# Shaping a minibinder against an Actinomadura STAS domain

The target, a STAS domain-containing protein from Actinomadura (possibly just one domain of it): MDDSLKLSTRYVDTALTIAVAGDLDFATAQQLLGCLDSVLAQLARQRSNGNGVGTVERLDIDTSGITFIDAYGLGVLVTLRNRARGHRLPLRLTAVPPAVHRLLTITGTRDQFLSGSENGRDARPRSLS

The starting design, a 73-residue minibinder: DNEDDFDDEFNKFIFKFIKKLKKLAKKKGKKASKKIKELIEKVLEKMKKRGNRETIAEISKILSKIIYILIKN

Predicted complex (target, then binder):
């Protein structure tokens, strides 16, 4: 199991996407936690200064490159969601590969991240009251 | 400081996760269920000592063995 994890970020429409490739486990998970915390801090500063992107409405974790995930990696994903929620940003997993899907399914955490269709918005309007 | 907060969050996650693992283990054969229960006891013992990063790494390895048994069986 390599300790390499490749992370990249991009702003697409109203989502800030963090793409994750490689193994997400105890050896690599701190890189993802650090990346998310940096992103959230940057967004919070931009909102406070009025200089920000202004329209980031959600965080997406593109998991298409994840080749392995263990129990620690799952705990990290839950923590990412909780921290994003503290900044009032929904967090979704996208392009979920079989290894991640199997972990989410067996552990019963699938609905936290894969609420039905990610393209379906019939239960939640875009604007918040 | 922030790492301590995450480790506390991970410990709470583990307790909730253990309840789910016990339920899932009941659906498996007798040998797999017994092995999963033994591994859960090891996790709980390590959690009582509330340790450093090495203890968390050990817990994570045991939990991943349990998941592997659940997937394979």
């Amino acid at each position: 199991m390599d300790d390499s994890l490749k992370l990249s970020t991009r702003y697409v429409d109203t989502a800030l996407t963090i793409a994750v490739a490689g193994d997400l486990d105890f050896a690599t998970a701190q890189q993802l936690l650090g990346c998310l915390d940096s992103v959230l801090a940057q967004l919070a500063r931009q909102r406070s200064n009025g200089n920000g992107v202004g329209t980031v409405e959600r965080l997406d974790i593109d998991t298409s490159g994840i080749t392995f995930i263990d129990a620690y990696g799952l705990g990290v994903l839950v923590t990412l969601r909780n921290r994003a929620r503290g900044h009032r940003l929904p967090l979704r997993l996208t392009a979920v590969p079989p290894a991640v899907h199997r972990l989410l399914t067996i552990t019963g955490t699938r609905d936290q991240f894969l609420s039905g269709s990610e393209n379906g918005r019939d239960a939640r309007p875009r604007s918040l009251s | 400081d922030n790492e301590d907060d995450f480790d506390d969050e991970f410990n709470k996650f583990i307790f909730k996760f253990i309840k789910k693992l016990k339920k899932l283990a009941k659906k498996k054969g007798k040998k797999a269920s017994k092995k999963i229960k033994e591994l859960i006891e090891k996790v709980l013992e390590k959690m009582k000592k509330r340790g450093n990063r090495e203890t968390i790494a050990e817990i994570s390895k045991i939990l991943s063995k349990i998941i592997y048994i659940l997937i394979k069986n």

The site centers on the target's helical stretch from Ala71 to Thr79, with Phe26 and Leu33 on one side and Leu103, Ile106 and Thr107 on the other. The binder meets it with helices 1 and 3.

All structures here are computed, and each reported effect rests on a model's assessment of the interface rather than a measurement. Every variant is built on and compared with the parent sequence, meaning the best design so far.

## F10L, L24N and A57V

In the binder, Phe10 rests on target Tyr72 and Gly75, Leu24 grazes target Ile106, and Ala57 touches target Phe26. A quick pass on these replacements predicts that they hurt binding. The model cannot place the variant confidently. Losing the ring at position 10 may matter, but any of the replacements could be responsible.

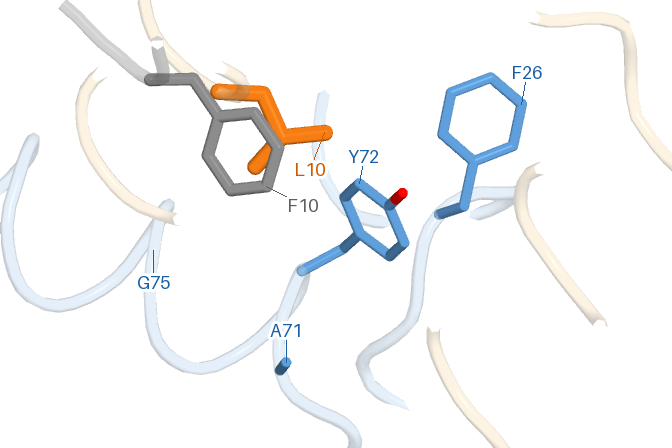
F10L near target Phe26, Ala71, Tyr72 and Gly75, with the old side chain gray, the new one orange and target residues blue. These views use one predicted model apiece and draw its polar contacts as dashes; some don't hold up in repeat predictions, and the text doesn't count them.

## A57R and I67F

Both sit in binder helix 3, Ala57 against target Phe26 and Ile67 against target Ala71 and Leu103. The pair renders the binder stickier in the prediction, and both carry forward. Arg57 stays on Phe26, while Phe67 also reaches target Leu74 and Thr107. The larger ring probably fills this mostly hydrophobic patch better, though arginine may share the credit.

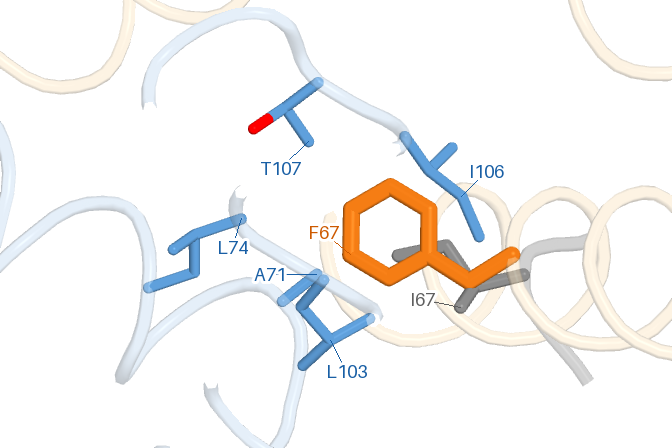
I67F with target Ala71, Leu74, Leu103, Ile106 and Thr107.

## F10R and I56Q

Binder Phe10 covers target Ala71, Tyr72 and Gly75, and binder Ile56 leans on target Phe26 and Tyr72. Under these replacements, predicted affinity goes down sharply, and no reliable pose emerges. Both put polar groups where hydrophobic side chains met target Tyr72, a plausible cost that cannot be divided between them.

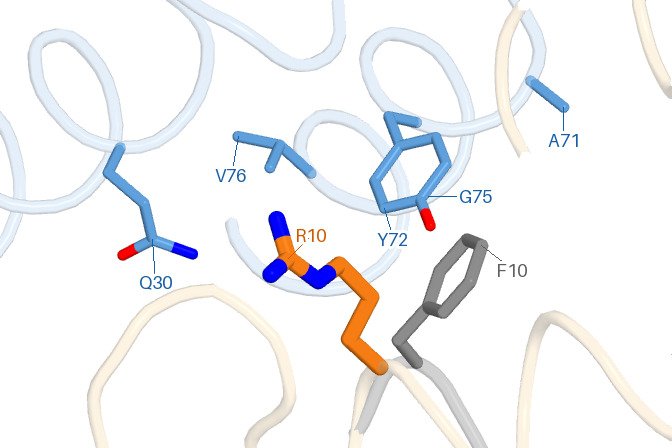
F10R with target Gln30, Ala71, Tyr72, Gly75 and Val76.

## N2D

Asn2, at the start of binder helix 1, has no lasting contact with the target. Basically, N2D pushes predicted binding nowhere, and the parent sequence stays. Asp2 makes no lasting contact either, so its charge likely has little to act on.

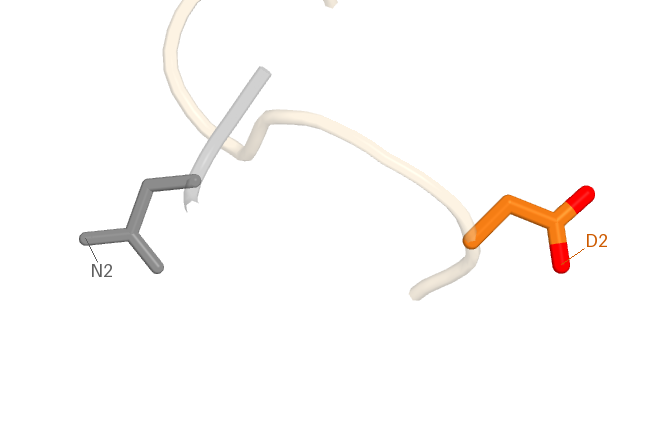
N2D, with the old binder laid onto the new pose and no target residue close enough to draw.

## R53I

Arg53 in binder helix 3 lies against target Phe26 and hydrogen-bonds to target Tyr72. In the model, R53I seems to hurt binding badly, leaving the pose uncertain. Arginine can lie along an aromatic ring and donate hydrogen bonds from its tip. Short, branched isoleucine probably lacks both the reach and the polar end needed here.

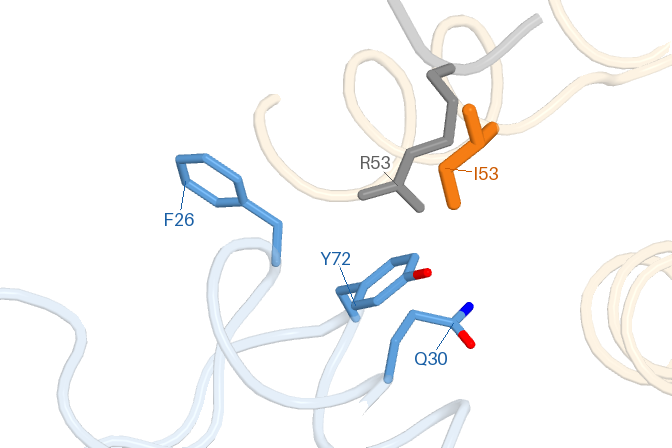
R53I with target Phe26, Gln30 and Tyr72.

## E9M and F13Y

In binder helix 1, Glu9 brushes target Thr79 and Arg83, while Phe13 sits on target Leu74, Gly75 and Val78. These replacements leave the binder far less sticky in the prediction, with no dependable pose. Methionine removes a negative charge near Arg83, and tyrosine brings a hydroxyl to a nonpolar surface. Either could be costly.

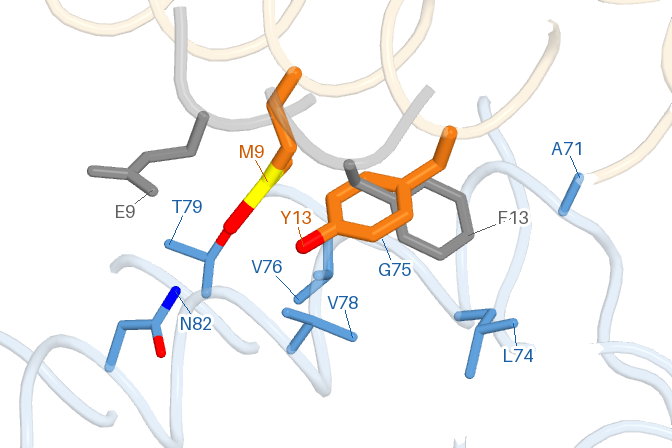
F13Y and E9M with target residues including Leu74, Gly75, Val78, Thr79 and Asn82.

## F13H

Here binder Phe13 alone is replaced, over the same target Leu74, Gly75 and Val78. Under F13H, computed affinity drops steeply and the model settles on no pose. Histidine is also a flat ring, but a smaller, more polar one, which suggests that this patch favors hydrophobic character over shape alone.

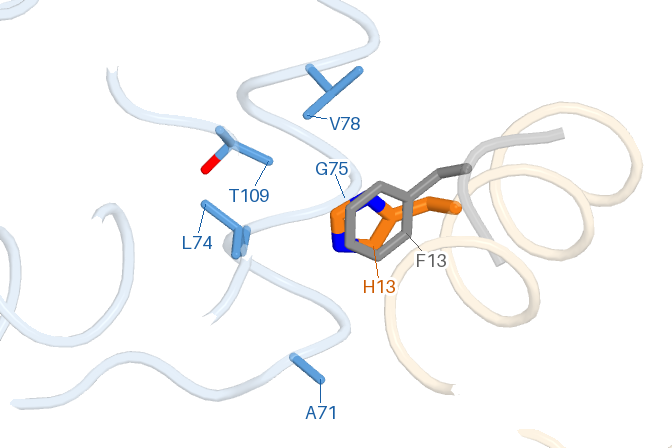
F13H with target Ala71, Leu74, Gly75, Val78 and Thr109.

## L63W

Leu63 in binder helix 3 rests on target Ala71. Basically, L63W pushes predicted binding far downward, and the complex can no longer be modelled with confidence. Tryptophan may simply be too bulky, crowding Ala71 or disturbing the binder's own packing.

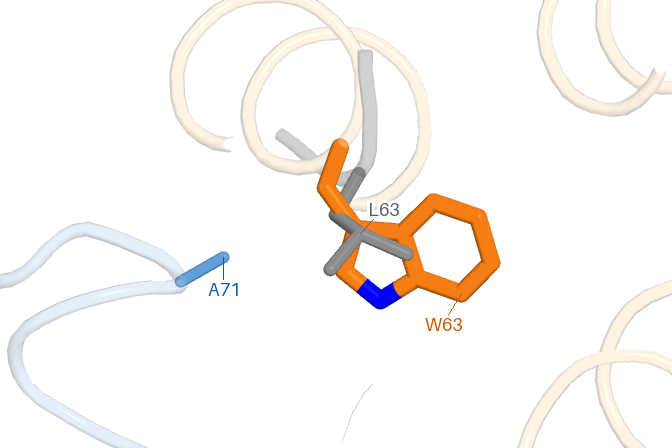
L63W beside target Ala71.

## E3Q, D5H and F6I

Early in binder helix 1, Glu3 skims target Gln30, Asp5 has no regular partner, and Phe6 spans target Leu33, Tyr72, Gly75, Val76 and Thr79. The set seems binding-neutral in the model and is not kept. Ile6 retains only Leu33, while Gln3 hydrogen-bonds to target Tyr72 and His5 grazes target Arg83. Gains may offset losses, or Phe6 may matter less than its broad footprint suggests.

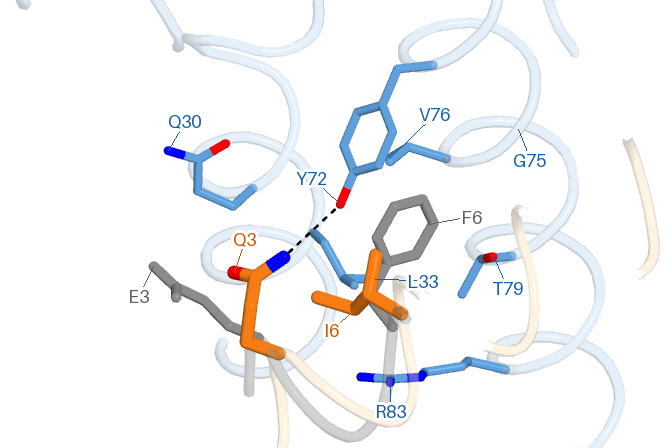
F6I and E3Q with target residues including Gln30, Leu33, Tyr72, Val76 and Thr79.

## S60N

Ser60 in binder helix 3 hydrogen-bonds to the backbone of target Tyr72. S60N renders the binder stickier in the prediction and joins the parent sequence. Asn60 keeps that bond and adds bonds to target Asp70 and the Ala71 backbone, although binder Ser64 loses its own bond to Ala71. The longer amide, both donor and acceptor, likely suits the polar groups exposed where this target helix begins.

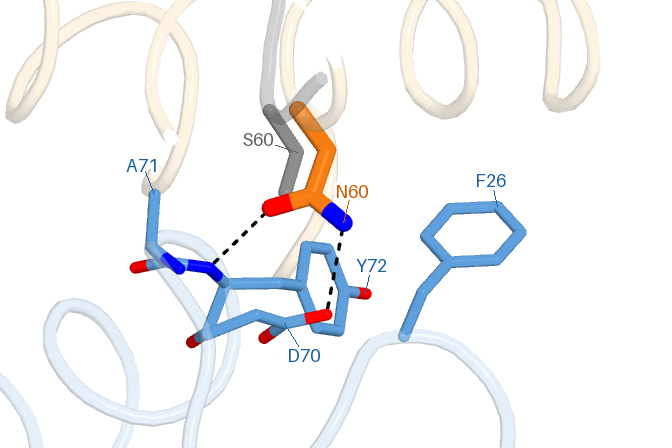
S60N with target Phe26, Asp70, Ala71 and Tyr72.

## F17W

Phe17 in binder helix 1 touches target Thr107. Under F17W, predicted affinity goes up substantially, and the replacement carries forward. Trp17 keeps Thr107 and extends to target Leu74 and Gly75, while binder Phe13 gives up Leu74. Binder Leu24 and Phe67 also settle against target Ile106. The larger indole probably bridges the two target helices, helped by the room that glycine's missing side chain leaves.

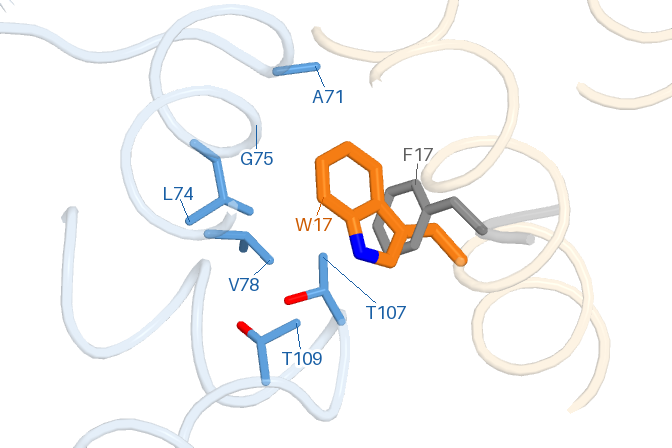
F17W with target Ala71, Leu74, Gly75, Val78, Thr107 and Thr109.

## F13I and K20N

Binder Phe13 now covers target Gly75 and Val78, and binder Lys20 lies along target Ile106 and Thr107. Basically, the pair leaves predicted binding where it was, so neither is adopted here. Ile13 holds the same contacts, and Asn20 hydrogen-bonds to the Ile106 backbone while touching target Thr107 and Gly108. With Trp17 nearby, a nonpolar side chain without a ring appears adequate at position 13.

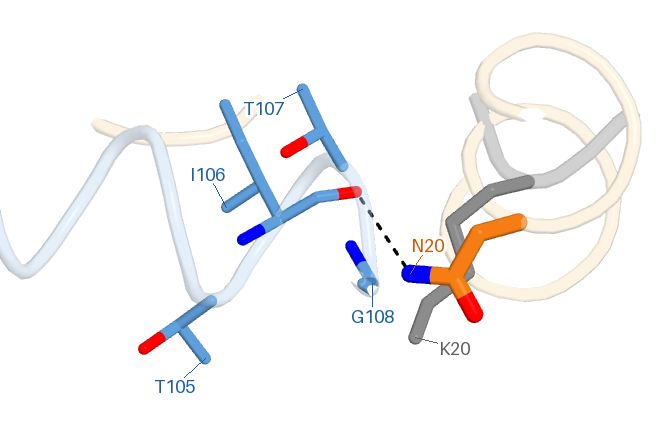
K20N, from the variant with F13I, beside target Thr105, Ile106, Thr107 and Gly108.

## K20N

This variant replaces only binder Lys20, the neighbor of target Ile106 and Thr107. It seems binding-neutral in the prediction, and the parent sequence stands. Asn20 bonds to the backbone of target Thr105 and Ile106, but binder Ser64 and Tyr68 lose their bonds to the target backbone. Those changes may cancel out.

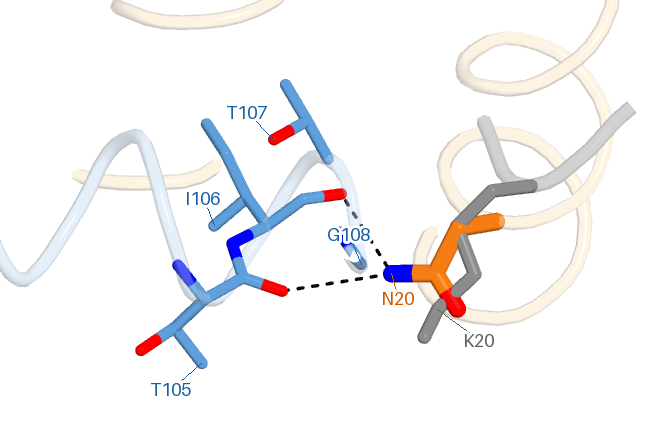
K20N with target Thr105, Ile106, Thr107 and Gly108.

## K20V

Valine now takes the place of binder Lys20 beside target Ile106 and Thr107. The binder is predicted to be no more or less sticky, and lysine stays. Val20 makes only glancing contact with Ile106, so the lysine's packing apparently contributes little.

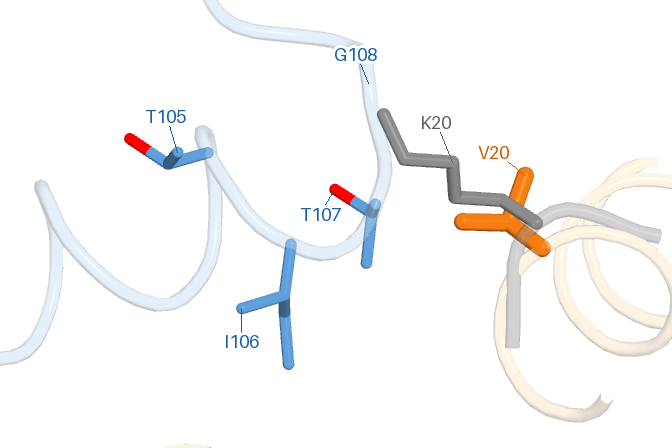
K20V with target Thr105, Ile106, Thr107 and Gly108.

## F10I and F13Y

Binder Phe10 lies on target Ala71 and Tyr72, and binder Phe13 on target Gly75 and Val78. Under these replacements, modelled affinity goes down. Ile10 trades Ala71 for Gly75, while Tyr13 keeps its packing and adds hydrogen bonds to target Thr79 and Asn82. Those bonds may not repay the cost of taking a hydroxyl out of water, or the lost ring at position 10 may be the problem.

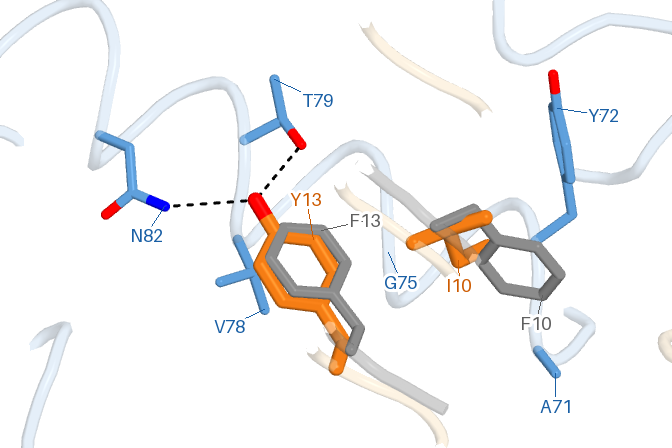
F13Y and F10I with target Ala71, Tyr72, Gly75, Val78, Thr79 and Asn82.

## D7N, E58Q and S64N

In the binder, Asp7 hydrogen-bonds to target Tyr72, Glu58 has no steady target partner, and Ser64 touches target Asp70 and bonds to the target Ala71 backbone. Basically, this set pushes predicted binding far downward. Asn64 keeps the serine's contacts and Gln58 finds none. Asn7 lets go of Tyr72, as do binder Arg53 and Asn60 in part. That loosening may contribute, but the cause is unresolved.

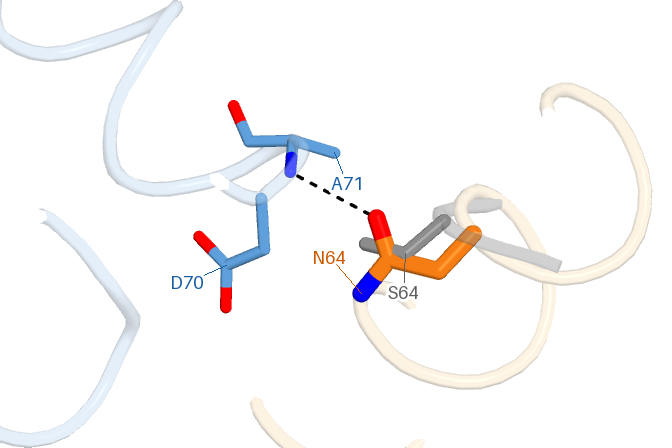
S64N with target Asp70 and Ala71.

## D7N, K20N and S64N

The binder again has Asp7 replaced beside target Tyr72 and Ser64 beside target Asp70 and Ala71, now along with Lys20 beside target Ile106 and Thr107. This combination seems to help binding in the model and becomes the parent sequence. Asn20 bonds to the backbone of target Thr105 and Ile106, Asn64 holds the Ala71 bond, and Asn7 again releases Tyr72.

K20N alone costs position 64 its backbone bond, so the longer Asn64 may let both ends of the site engage together. Still, no replacement can take sole credit, and the contacts do not explain the large gap from the previous variant.

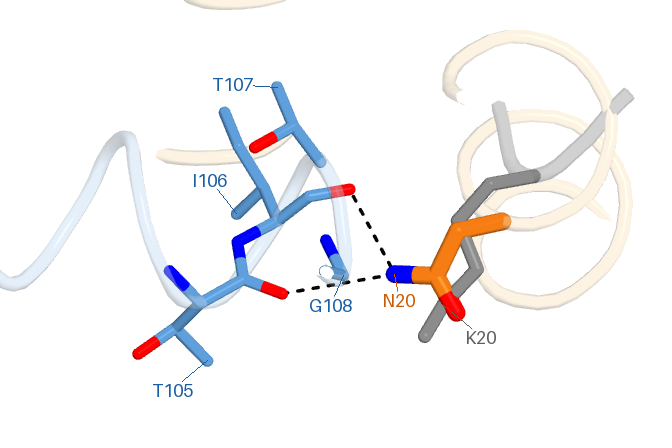
K20N, from the variant with D7N and S64N, beside target Thr105, Ile106, Thr107 and Gly108.

## I71V

Ile71, at the end of binder helix 3, contacts target Arg102 and Ile106. I71V leaves the binder about as sticky in the prediction and is not retained. Val71 keeps Arg102 but loses Ile106, a peripheral contact that is apparently dispensable.

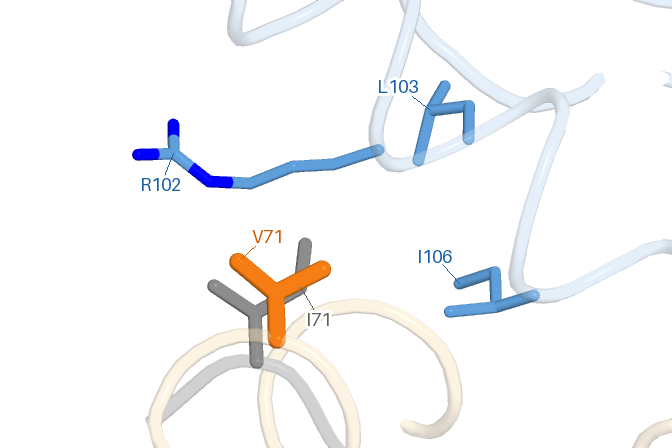
I71V with target Arg102, Leu103 and Ile106.

## F13W, I56M and F67V

Binder Phe13 sits on target Gly75, Val78 and Thr79, binder Ile56 on target Phe26 and Tyr72, and binder Phe67 on target Ala71, Leu103, Ile106 and Thr107. Under these replacements, predicted affinity falls sharply. Val67 retains only Leu103, Met56 loses Tyr72, and Trp13 picks up target Leu74 as binder Trp17 loses it. A gap at position 67 and competition between the tryptophans are both plausible causes.

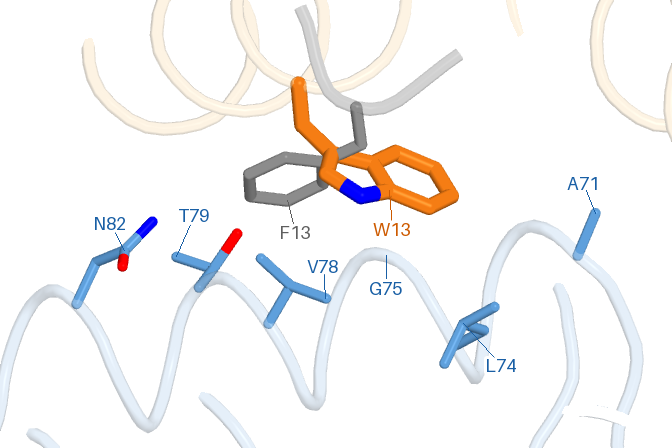
F13W with target Ala71, Leu74, Gly75, Val78, Thr79 and Asn82.

## What this target wants from a binder

The best design overall carries D7N, F17W, K20N, A57R, S60N, S64N and I67F. It has a confidently modelled interface and is predicted to bind far better than the start.

Its sequence: DNEDDFNDEFNKFIFKWIKNLKKLAKKKGKKASKKIKELIEKVLEKMKKRGNRETIREINKILNKIFYILIKN

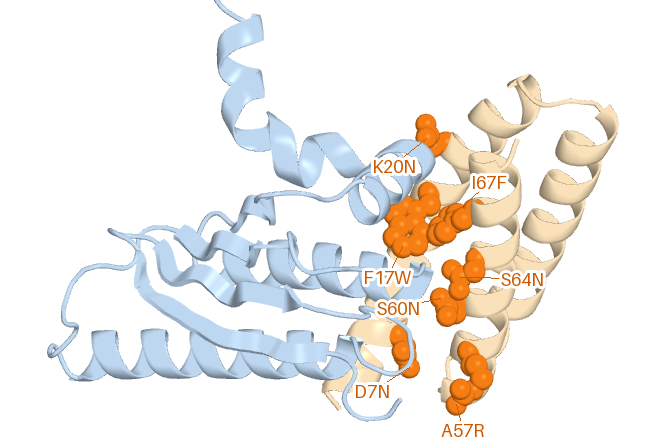
The whole final complex, with the target pale blue, the binder pale orange and side chains that differ from the start as orange spheres.

The predictions favor a hydrophobic stripe along binder helix 1, with Phe10 and a nonpolar residue at 13 over the target helix around Gly75, and Trp17 reaching from target Leu74 to Thr107. On helix 3, they favor Phe67 near target Leu103, a modestly sized Leu63 on target Ala71, and Arg53 against target Phe26, flanked by binder Ile56 and Arg57. The support for Phe10, Ile56, Arg57 and Phe67 comes only from combined replacements.

Where the target exposes backbone, the predictions favor asparagine. The case is clearest for binder Asn60 beside target Asp70, while Asn20 and Asn64 help only as part of a set with Asn7. Binder positions 2, 20 and 71 tolerate the individual replacements tried.

The modelled results argue against histidine at binder position 13, tryptophan at 63 and isoleucine at 53. Less directly, they discourage tyrosine or tryptophan at 13 and giving up the rings at 10 and 67.